# Side-chain changes in a minibinder against a Ralstonia DUF3617 protein

## The covered surface

The binder covers a broad, largely hydrophobic surface of a DUF3617 domain-containing protein from Ralstonia. Strands rich in aromatic and aliphatic residues form its floor, bordered by helical segments and loops. The binder lays its third helix along this floor, while the preceding loop and the fourth helix extend the interface.

Target sequence: MKLWWSGMVLAGLAGLAACAQAQALTPGLWEGQVSFSVNGKPVAVPDEQGRSRTSVMHTDCLAAKDTADVRSTFERSFARDMPGCRITRWSHTLGTLKVAVSCDGTHTGGAGTMEASGPLSSTRFDIAGTSHVQHPQFGPMTSGFRYQGRYLGACKS

Starting binder sequence: MSVIDKIKERLKKYPGGKEAVKLIERLEKTPSITILYIALMFMILIVIMYMLKYGFSEKEIQEFLKYIFYGRR

Folding the sequences together gives this model.
């Protein structure tokens, strides 16, 4: 009867498994908008008619396999397209995504880092990304993009 | 020779330019610019950065972007 109050200490440890929850997007039709900058200066982008704009607009029908776990989809994207790069930090807290990426430079012409952050929910995102590359001749270079998406509804057909 | 072929040939002459051409060729093989494939956005950004540093004109960069976003259908 001297140890019955000692059993209460374990109840406080159950609440910290938040990293087990995948962030999902709603599958369906999405509109995306992207803009680019290099050394702080906007890059002019074309529309379909070749006119100069500040951003590119596109639509995409996202399948459930690509939306169920955004982190896995981002990891597959780097593994397929930029194998010298890996995600080194990932968090999604209070609706804000934060991602860090490290690249070894053997496939990109210079070692570097990339970071992306911004709001992300099941129906929209507004992510700003930056890169910091050590070019072998030009030294440090910075660049960035802003990528916005919004869910539009079911894909047609 | 197409505009993108001229861009690739010119890039190959510079340090790191062959790696930038490899990025362009990986972008060409992607069936579409998928909204969630964020590495594609970084690849595009790196190519733009190299083209600017090597003295490519804004028109040449816009032709590259037009090719990547609209000309691969």
């Amino acid at each position: 009867m001297k140890l019955w109050w000692s059993g209460m200490v374990l109840a406080g440890l159950a609440g910290l498994a938040a990293c087990a929850q995948a962030q999902a997007l709603t599958p369906g039709l999405w509109e995306g908008q992207v803009s680019f900058s290099v050394n702080g200066k906007p890059v002019a982008v074309p529309d379909e008619q070749g006119r100069s704009r500040t951003s590119v607009m596109h639509t995409d029908c996202l399948a459930a396999k690509d939306t169920a776990d955004v982190r896995s989809t981002f990891e597959r994207s780097f593994a397929r397209d930029m194998p010298g790069c890996r995600i080194t930090r990932w968090s999604h807290t209070l609706g804000t995504l934060k991602v860090a990426v490290s690249c070894d430079g053997t496939h990109t012409g210079g070692a570097g880092t990339m970071e992306a952050s911004g709001p992300l929910s099941s129906t929209r995102f507004d992510i700003a990304g930056t890169s910091h590359v050590q070019h072998p001749q030009f030294g440090p270079m910075t660049s960035g993009f802003r990528y916005q998406g919004r869910y539009l509804g079911a894909c047609k057909s | 020779m197409s505009v993108i072929d001229k861009i690739k040939e010119r890039l190959k002459k510079y340090p790191g330019g062959k790696e930038a051409v490899k990025l362009i060729e990986r972008l060409e093989k992607t069936p579409s610019i998928t909204i969630l494939y964020i590495a594609l956005m970084f690849m595009i950004l790196i190519v733009i950065m190299y083209m600017l540093k090597y003295g490519f004109s804004e028109k040449e960069i816009q032709e590259f972007l037009k090719y990547i976003f609209y000309g691969r259908r």

All structures and effects described here are computed, and none has been confirmed by experiment. Each variant is made from and compared with the working design, the best sequence up to that point. Mutations come in pairs, so explanations that single out one are inferences.

## The central helix and its flanks

With L36V+Y70E, predicted affinity decreases. Binder L36 reaches target L25, L62, D66, T67 and T73, whereas the shorter valine meets only target S77. Binder Y70 lies against target P46, D47 and E48 and hydrogen-bonds to the P46 backbone. Glutamate trades these contacts for a salt bridge to target R53, which apparently cannot offset the combined losses.

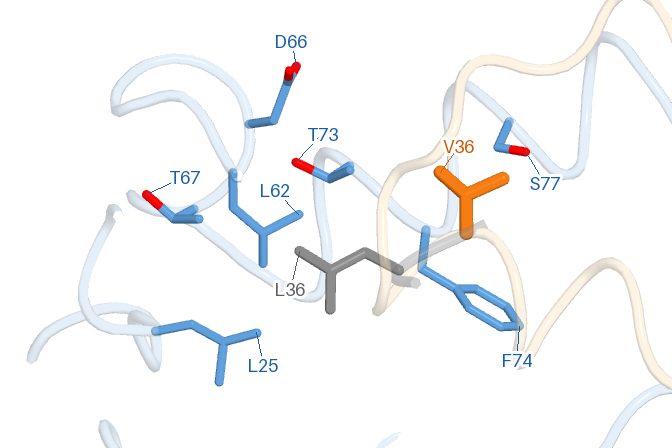
L36V is shown with target L25, L62, T73 and S77, with the old side chain gray, the new one orange and target residues blue. Throughout, dashed lines are the polar contacts of just the one model drawn; the description keeps to bonds found in a majority of the models.

I44G+F69L has a negative predicted effect. Glycine removes the contact of binder I44 with target F36 and may also destabilize the third helix. Binder F69 spans target V34, F36 and V56, but leucine only grazes target V45. Both mutations thus withdraw hydrophobic cover from the same aromatic ring.

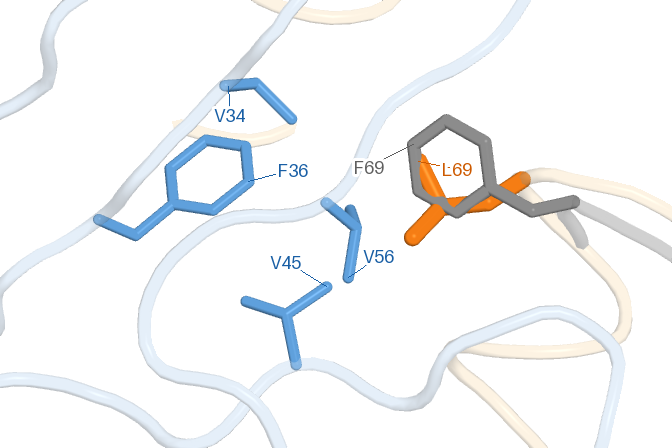
F69L is shown with target V34, F36, V45 and V56.

M49L+Q62V lowers predicted affinity. Leucine at binder position 49 keeps the methionine's contact with target M141 but exchanges V133 for V38 and S143. Valine at position 62 touches target A44 and P46, yet cannot reproduce the glutamine's hydrogen bond to target S52, a plausible source of the decline.

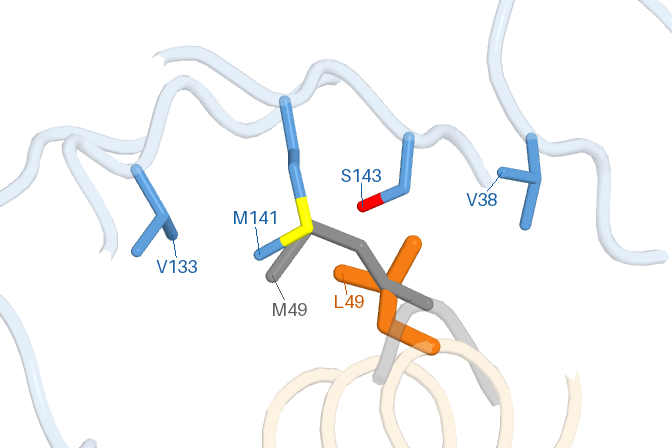
M49L appears among target V38, V133, M141 and S143.

For A39V+Y70K, the predicted effect is negative. Binder A39 nestles against target S77, F78 and M82, with a backbone hydrogen bond to S77. Valine loses that bond and the M82 contact, suggesting that a branched side chain fits poorly here. Lysine at position 70 replaces the tyrosine's interactions with no lasting contact.

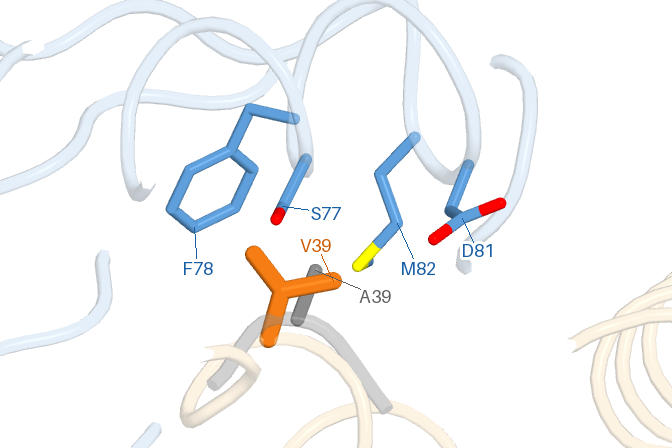
A39V is drawn beside target S77, F78, D81 and M82.

## The third and fourth helices

L40F+L65K sharply decreases predicted affinity. Phenylalanine at binder position 40 keeps target D81 and adds M82. Binder L65 rests on target V45 and P46; lysine retains P46 and hydrogen-bonds to the backbone of target A44, but leaves V45. The binder settles differently on the target, perhaps because a charge is poorly accommodated at this nonpolar site.

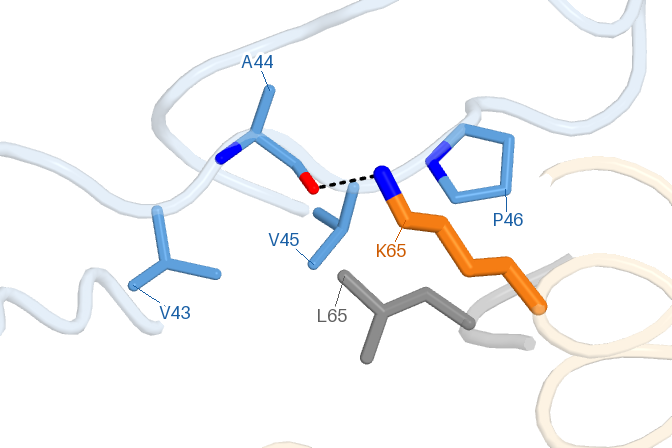
L65K is shown with target V43, A44, V45 and P46.

In I44G+L65K, the predicted effect is strongly negative. The lysine again exchanges target V45 for a hydrogen bond to the A44 backbone, while glycine gives up target F36, and the binder is displaced. Losing hydrophobic contacts on both helices probably outweighs the new polar interaction.

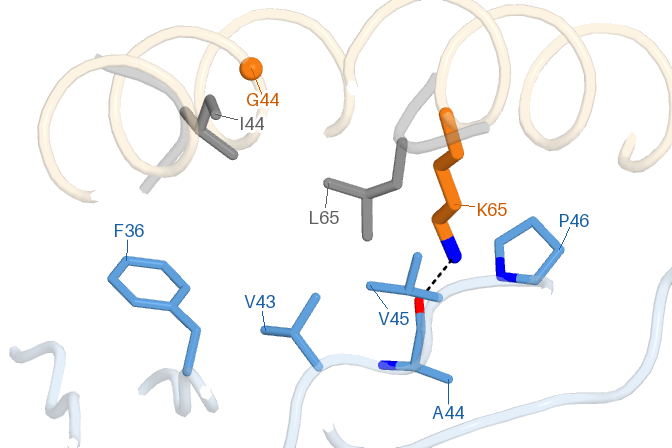
L65K and I44G are drawn with target F36 and V43 through P46.

M43E+L65F produces a large decrease in predicted affinity. Binder M43 contacts target D81 and M82, whereas glutamate keeps only M82, possibly because D81 repels it. Phenylalanine at position 65 adds target F36 and V56 to the leucine's partners, but the binder as a whole moves. A wider local contact need not mean a better overall fit.

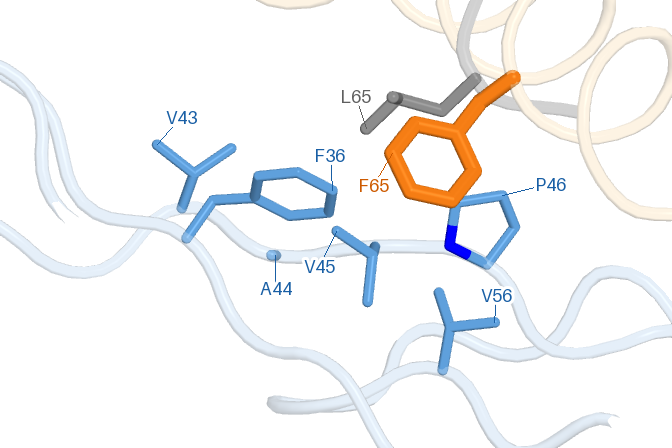
L65F appears with target F36, V45, P46 and V56.

With A39M+Y50N, predicted affinity falls. Methionine at binder position 39 reaches target F74 but loses the alanine's backbone hydrogen bond to target S77. Asparagine at position 50 preserves the hydrogen bond to the target T108 backbone, though not the tyrosine's contact with target H135. The binder repositions, consistent with limited room around position 39.

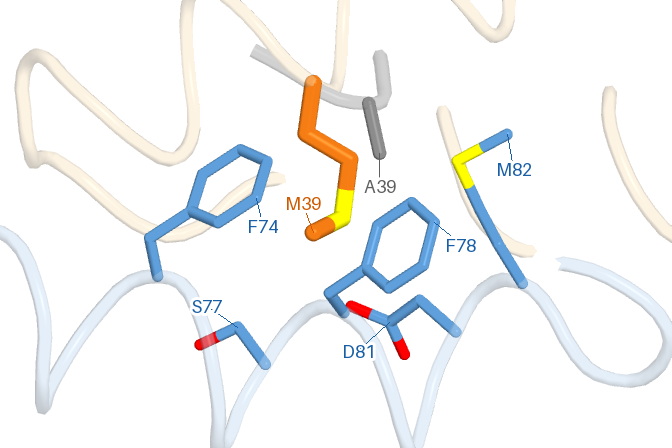
A39M is shown among target F74, S77, F78 and M82.

L52E+F69L leaves predicted affinity essentially unchanged, and the starting sequence remains the working design. Glutamate at binder position 52 touches target V38 as leucine does. Leucine at position 69 keeps target V56 but loses V34 and F36. This tolerance suggests that glycine is the costlier part of I44G+F69L, although compensation by L52E cannot be excluded.

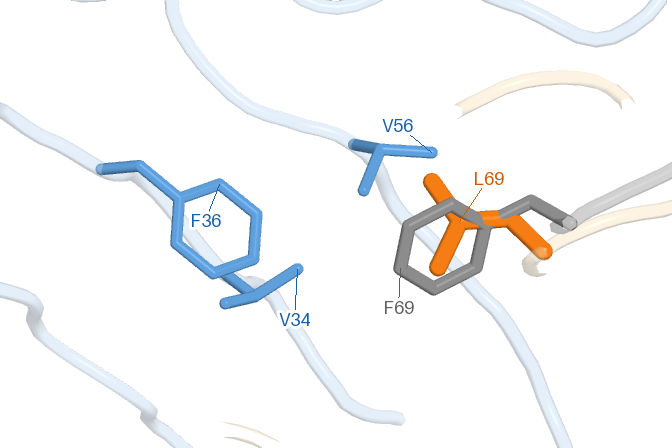
F69L is drawn beside target V34, F36 and V56.

## The binder loop and surrounding helices

Y37F+M49S increases predicted affinity and becomes the working design. Phenylalanine at binder position 37 keeps target S77 and R80 and adds T73, so the ring may sit more easily against the target helix without its hydroxyl. Serine at position 49 leaves target V133 and M141, touches V38 and hydrogen-bonds to S143. Either mutation, or both, could account for the gain.

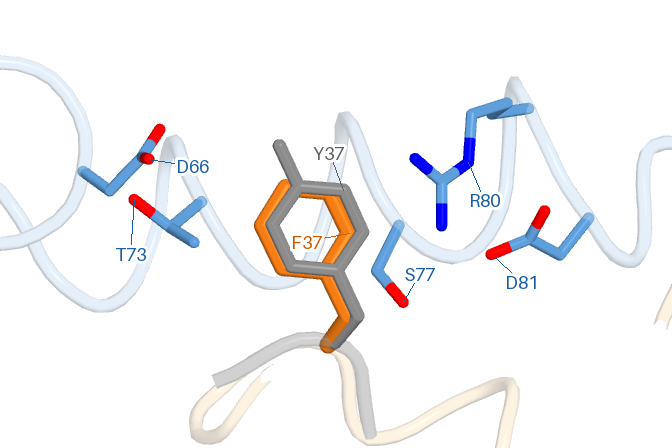
Y37F is shown with target T73, S77 and R80.

The predicted effect of M41P+Q62E is negative. Proline at binder position 41 retains target F145 and Y147 but loses V34, and its missing amide hydrogen may disturb the helix. Glutamate at position 62 contacts target A44 and P46 without the glutamine's hydrogen bond to S52, the same loss seen with valine.

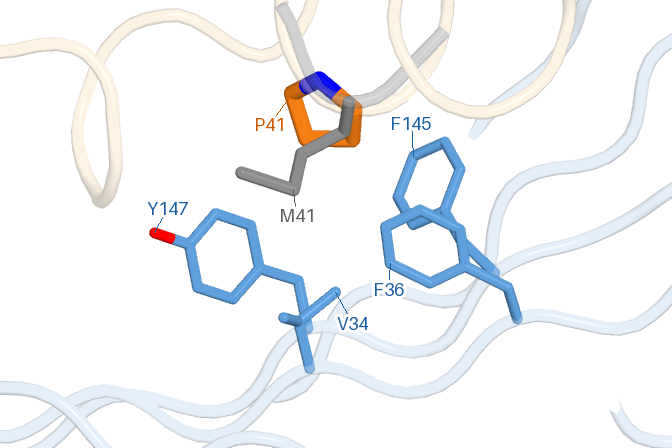
M41P appears with target V34, F36, F145 and Y147.

E19R+Y70R greatly reduces predicted affinity. Binder position 19, in the second helix, touches target G109 with either side chain. Arginine at position 70 finds no stable partner and forfeits the tyrosine's hydrogen bond to target P46 and its contacts with D47 and E48. That is the more visible loss, although the charge reversal at position 19 may contribute.

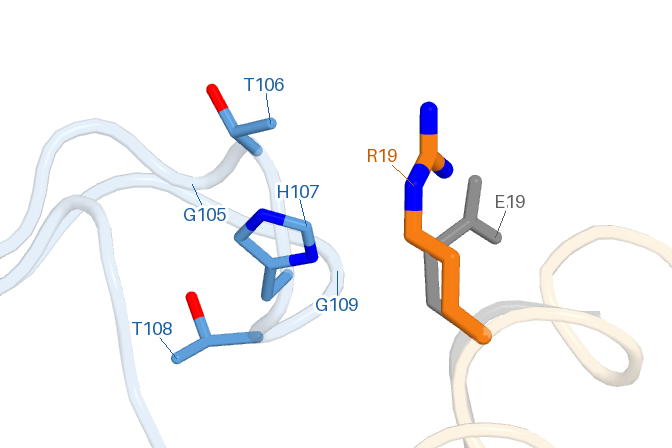
E19R is drawn beside target residues G105 through G109.

For F37Y+I44G, predicted affinity decreases steeply. The restored tyrosine at binder position 37 contacts target T73 and S77 but not R80, and glycine again leaves target F36. I44G has now accompanied a decline with different partner mutations, which suggests that the isoleucine matters for contact, helix stability or both.

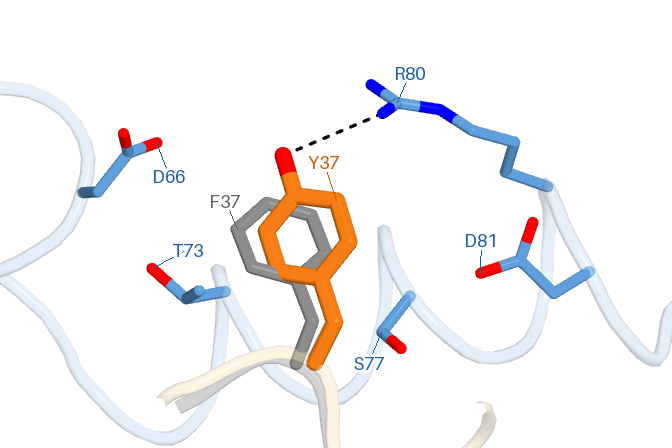
F37Y is shown with target T73, S77 and R80.

F37Q+L40F has a negative predicted effect. Glutamine at binder position 37 loses target T73 and only brushes S77 and R80, probably for lack of a broad ring face. Phenylalanine at position 40 gives up the leucine's contact with target D81 and, despite its size, gains no consistent replacement.

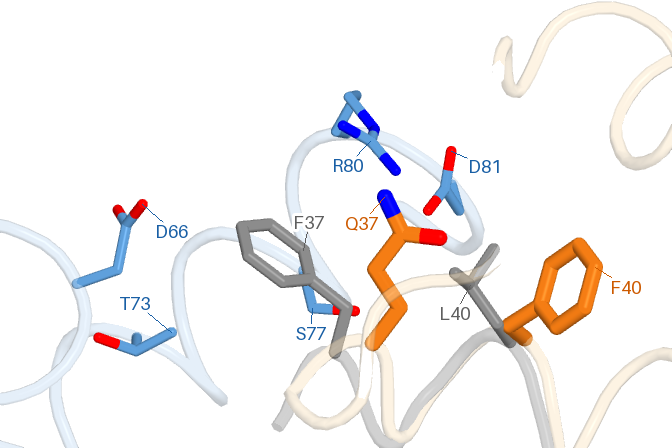
F37Q and L40F appear with target T73, S77, R80 and D81.

With L40F+L52F, predicted affinity decreases. Binder F40 again fails to engage target D81, while phenylalanine at position 52 merely keeps the leucine's contact with target V38. The added aromatic bulk finds no new partner. Elsewhere, binder I35 loses its backbone hydrogen bond to target D60, so some of the cost may be indirect.

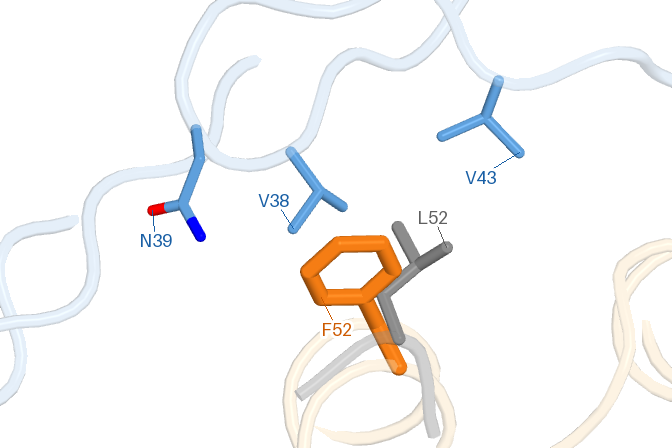
L52F is drawn with target V38, N39 and V43.

## The strand floor and its edge

L40I+L45A has a positive predicted effect, and both mutations join the working design. Isoleucine at binder position 40 replaces the contact with target D81 by glancing contacts with S77, R80 and D81. Alanine at position 45 keeps target F36 but releases S143 and G144, and binder S49 loses its hydrogen bond to S143. These local changes do not explain the gain, though a small, helix-favoring residue may ease crowding against the strands.

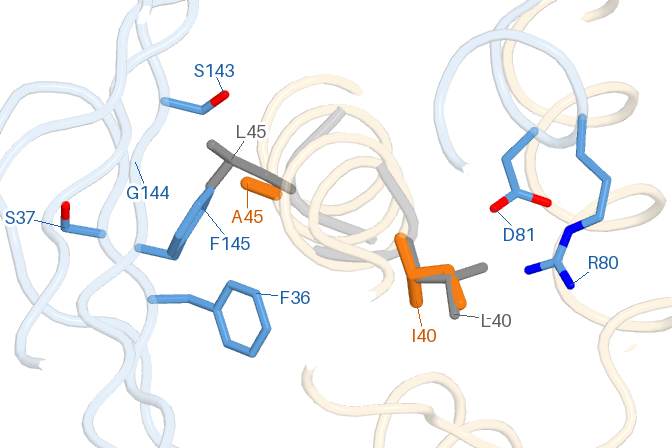
L45A and L40I are shown with target F36, R80, D81, S143 and G144.

F42I+Y70I causes a large drop in predicted affinity. Binder F42 occupies a pocket lined by target F78, M114, A116, G129, T130 and F145. Isoleucine gains target M82 but no longer reaches A116, G129 or T130, and probably underfills the site. At position 70, isoleucine keeps target P46 and E48 but loses D47 and the hydrogen bond.

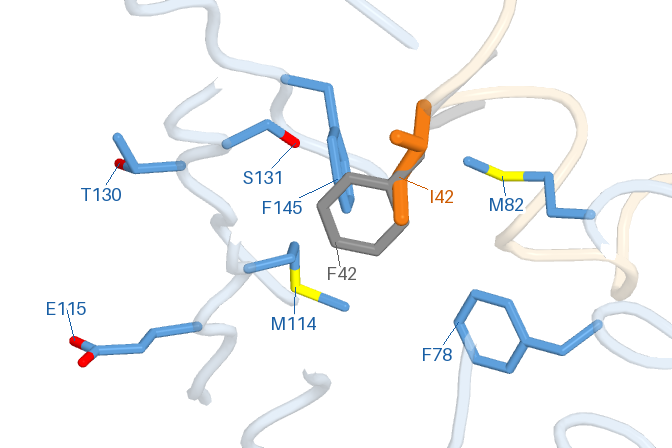
F42I appears among target F78, M82, M114, T130 and F145.

For S49K+Y70F, the predicted effect is strongly negative. Lysine at binder position 49 keeps target V38 and adds M141, bringing a charge among nonpolar side chains. Phenylalanine at position 70 contacts target D47, E48 and V56 but lacks the hydroxyl that bonds to the P46 backbone. Both the added charge and the missing hydroxyl are plausible causes.

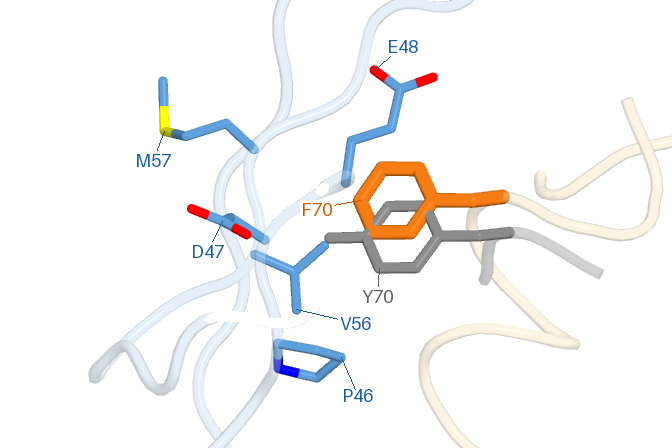
Y70F is drawn with target P46, D47, E48 and V56.

## The whole interface

The best design carries Y37F+L40I+L45A+M49S. Its predicted affinity is far higher than that of the starting sequence, and its interface is modelled with confidence.

Final binder sequence: MSVIDKIKERLKKYPGGKEAVKLIERLEKTPSITILFIAIMFMIAIVISYMLKYGFSEKEIQEFLKYIFYGRR

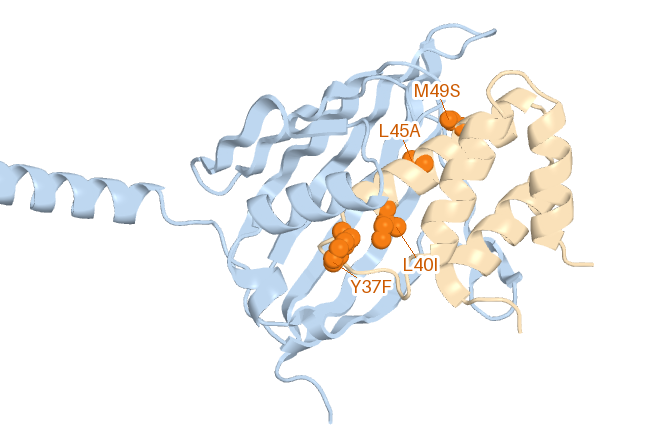
The final complex is shown with the target pale blue, the binder pale orange and the side chains that differ from the start as orange spheres.

The predictions favor a hydrophobic loop and helix laid across the target's strands. Binder I35 and L36 anchor the loop near target L62, while binder I38, M41 and F42 gather around target F145, and binder I44 and I48 cover target F36. Phenylalanine appears to suit binder positions 37 and 42. Small residues are favored at binder positions 39, 45 and 49, held by alanine, alanine and serine, although none is tested alone.

At the edges, the predictions favor leucine at binder position 65 and neutral side chains that form specific hydrogen bonds: binder Q62 to target S52, and binder Y70 to the target P46 backbone. Every variant that replaces this tyrosine has lower predicted affinity, whereas binder positions 52 and 69 seem more tolerant. The binder changes that the predictions disfavor include extra bulk at 39, phenylalanine at 40, proline at 41, glycine at 44, and charged side chains at 43, 49, 65 and 70.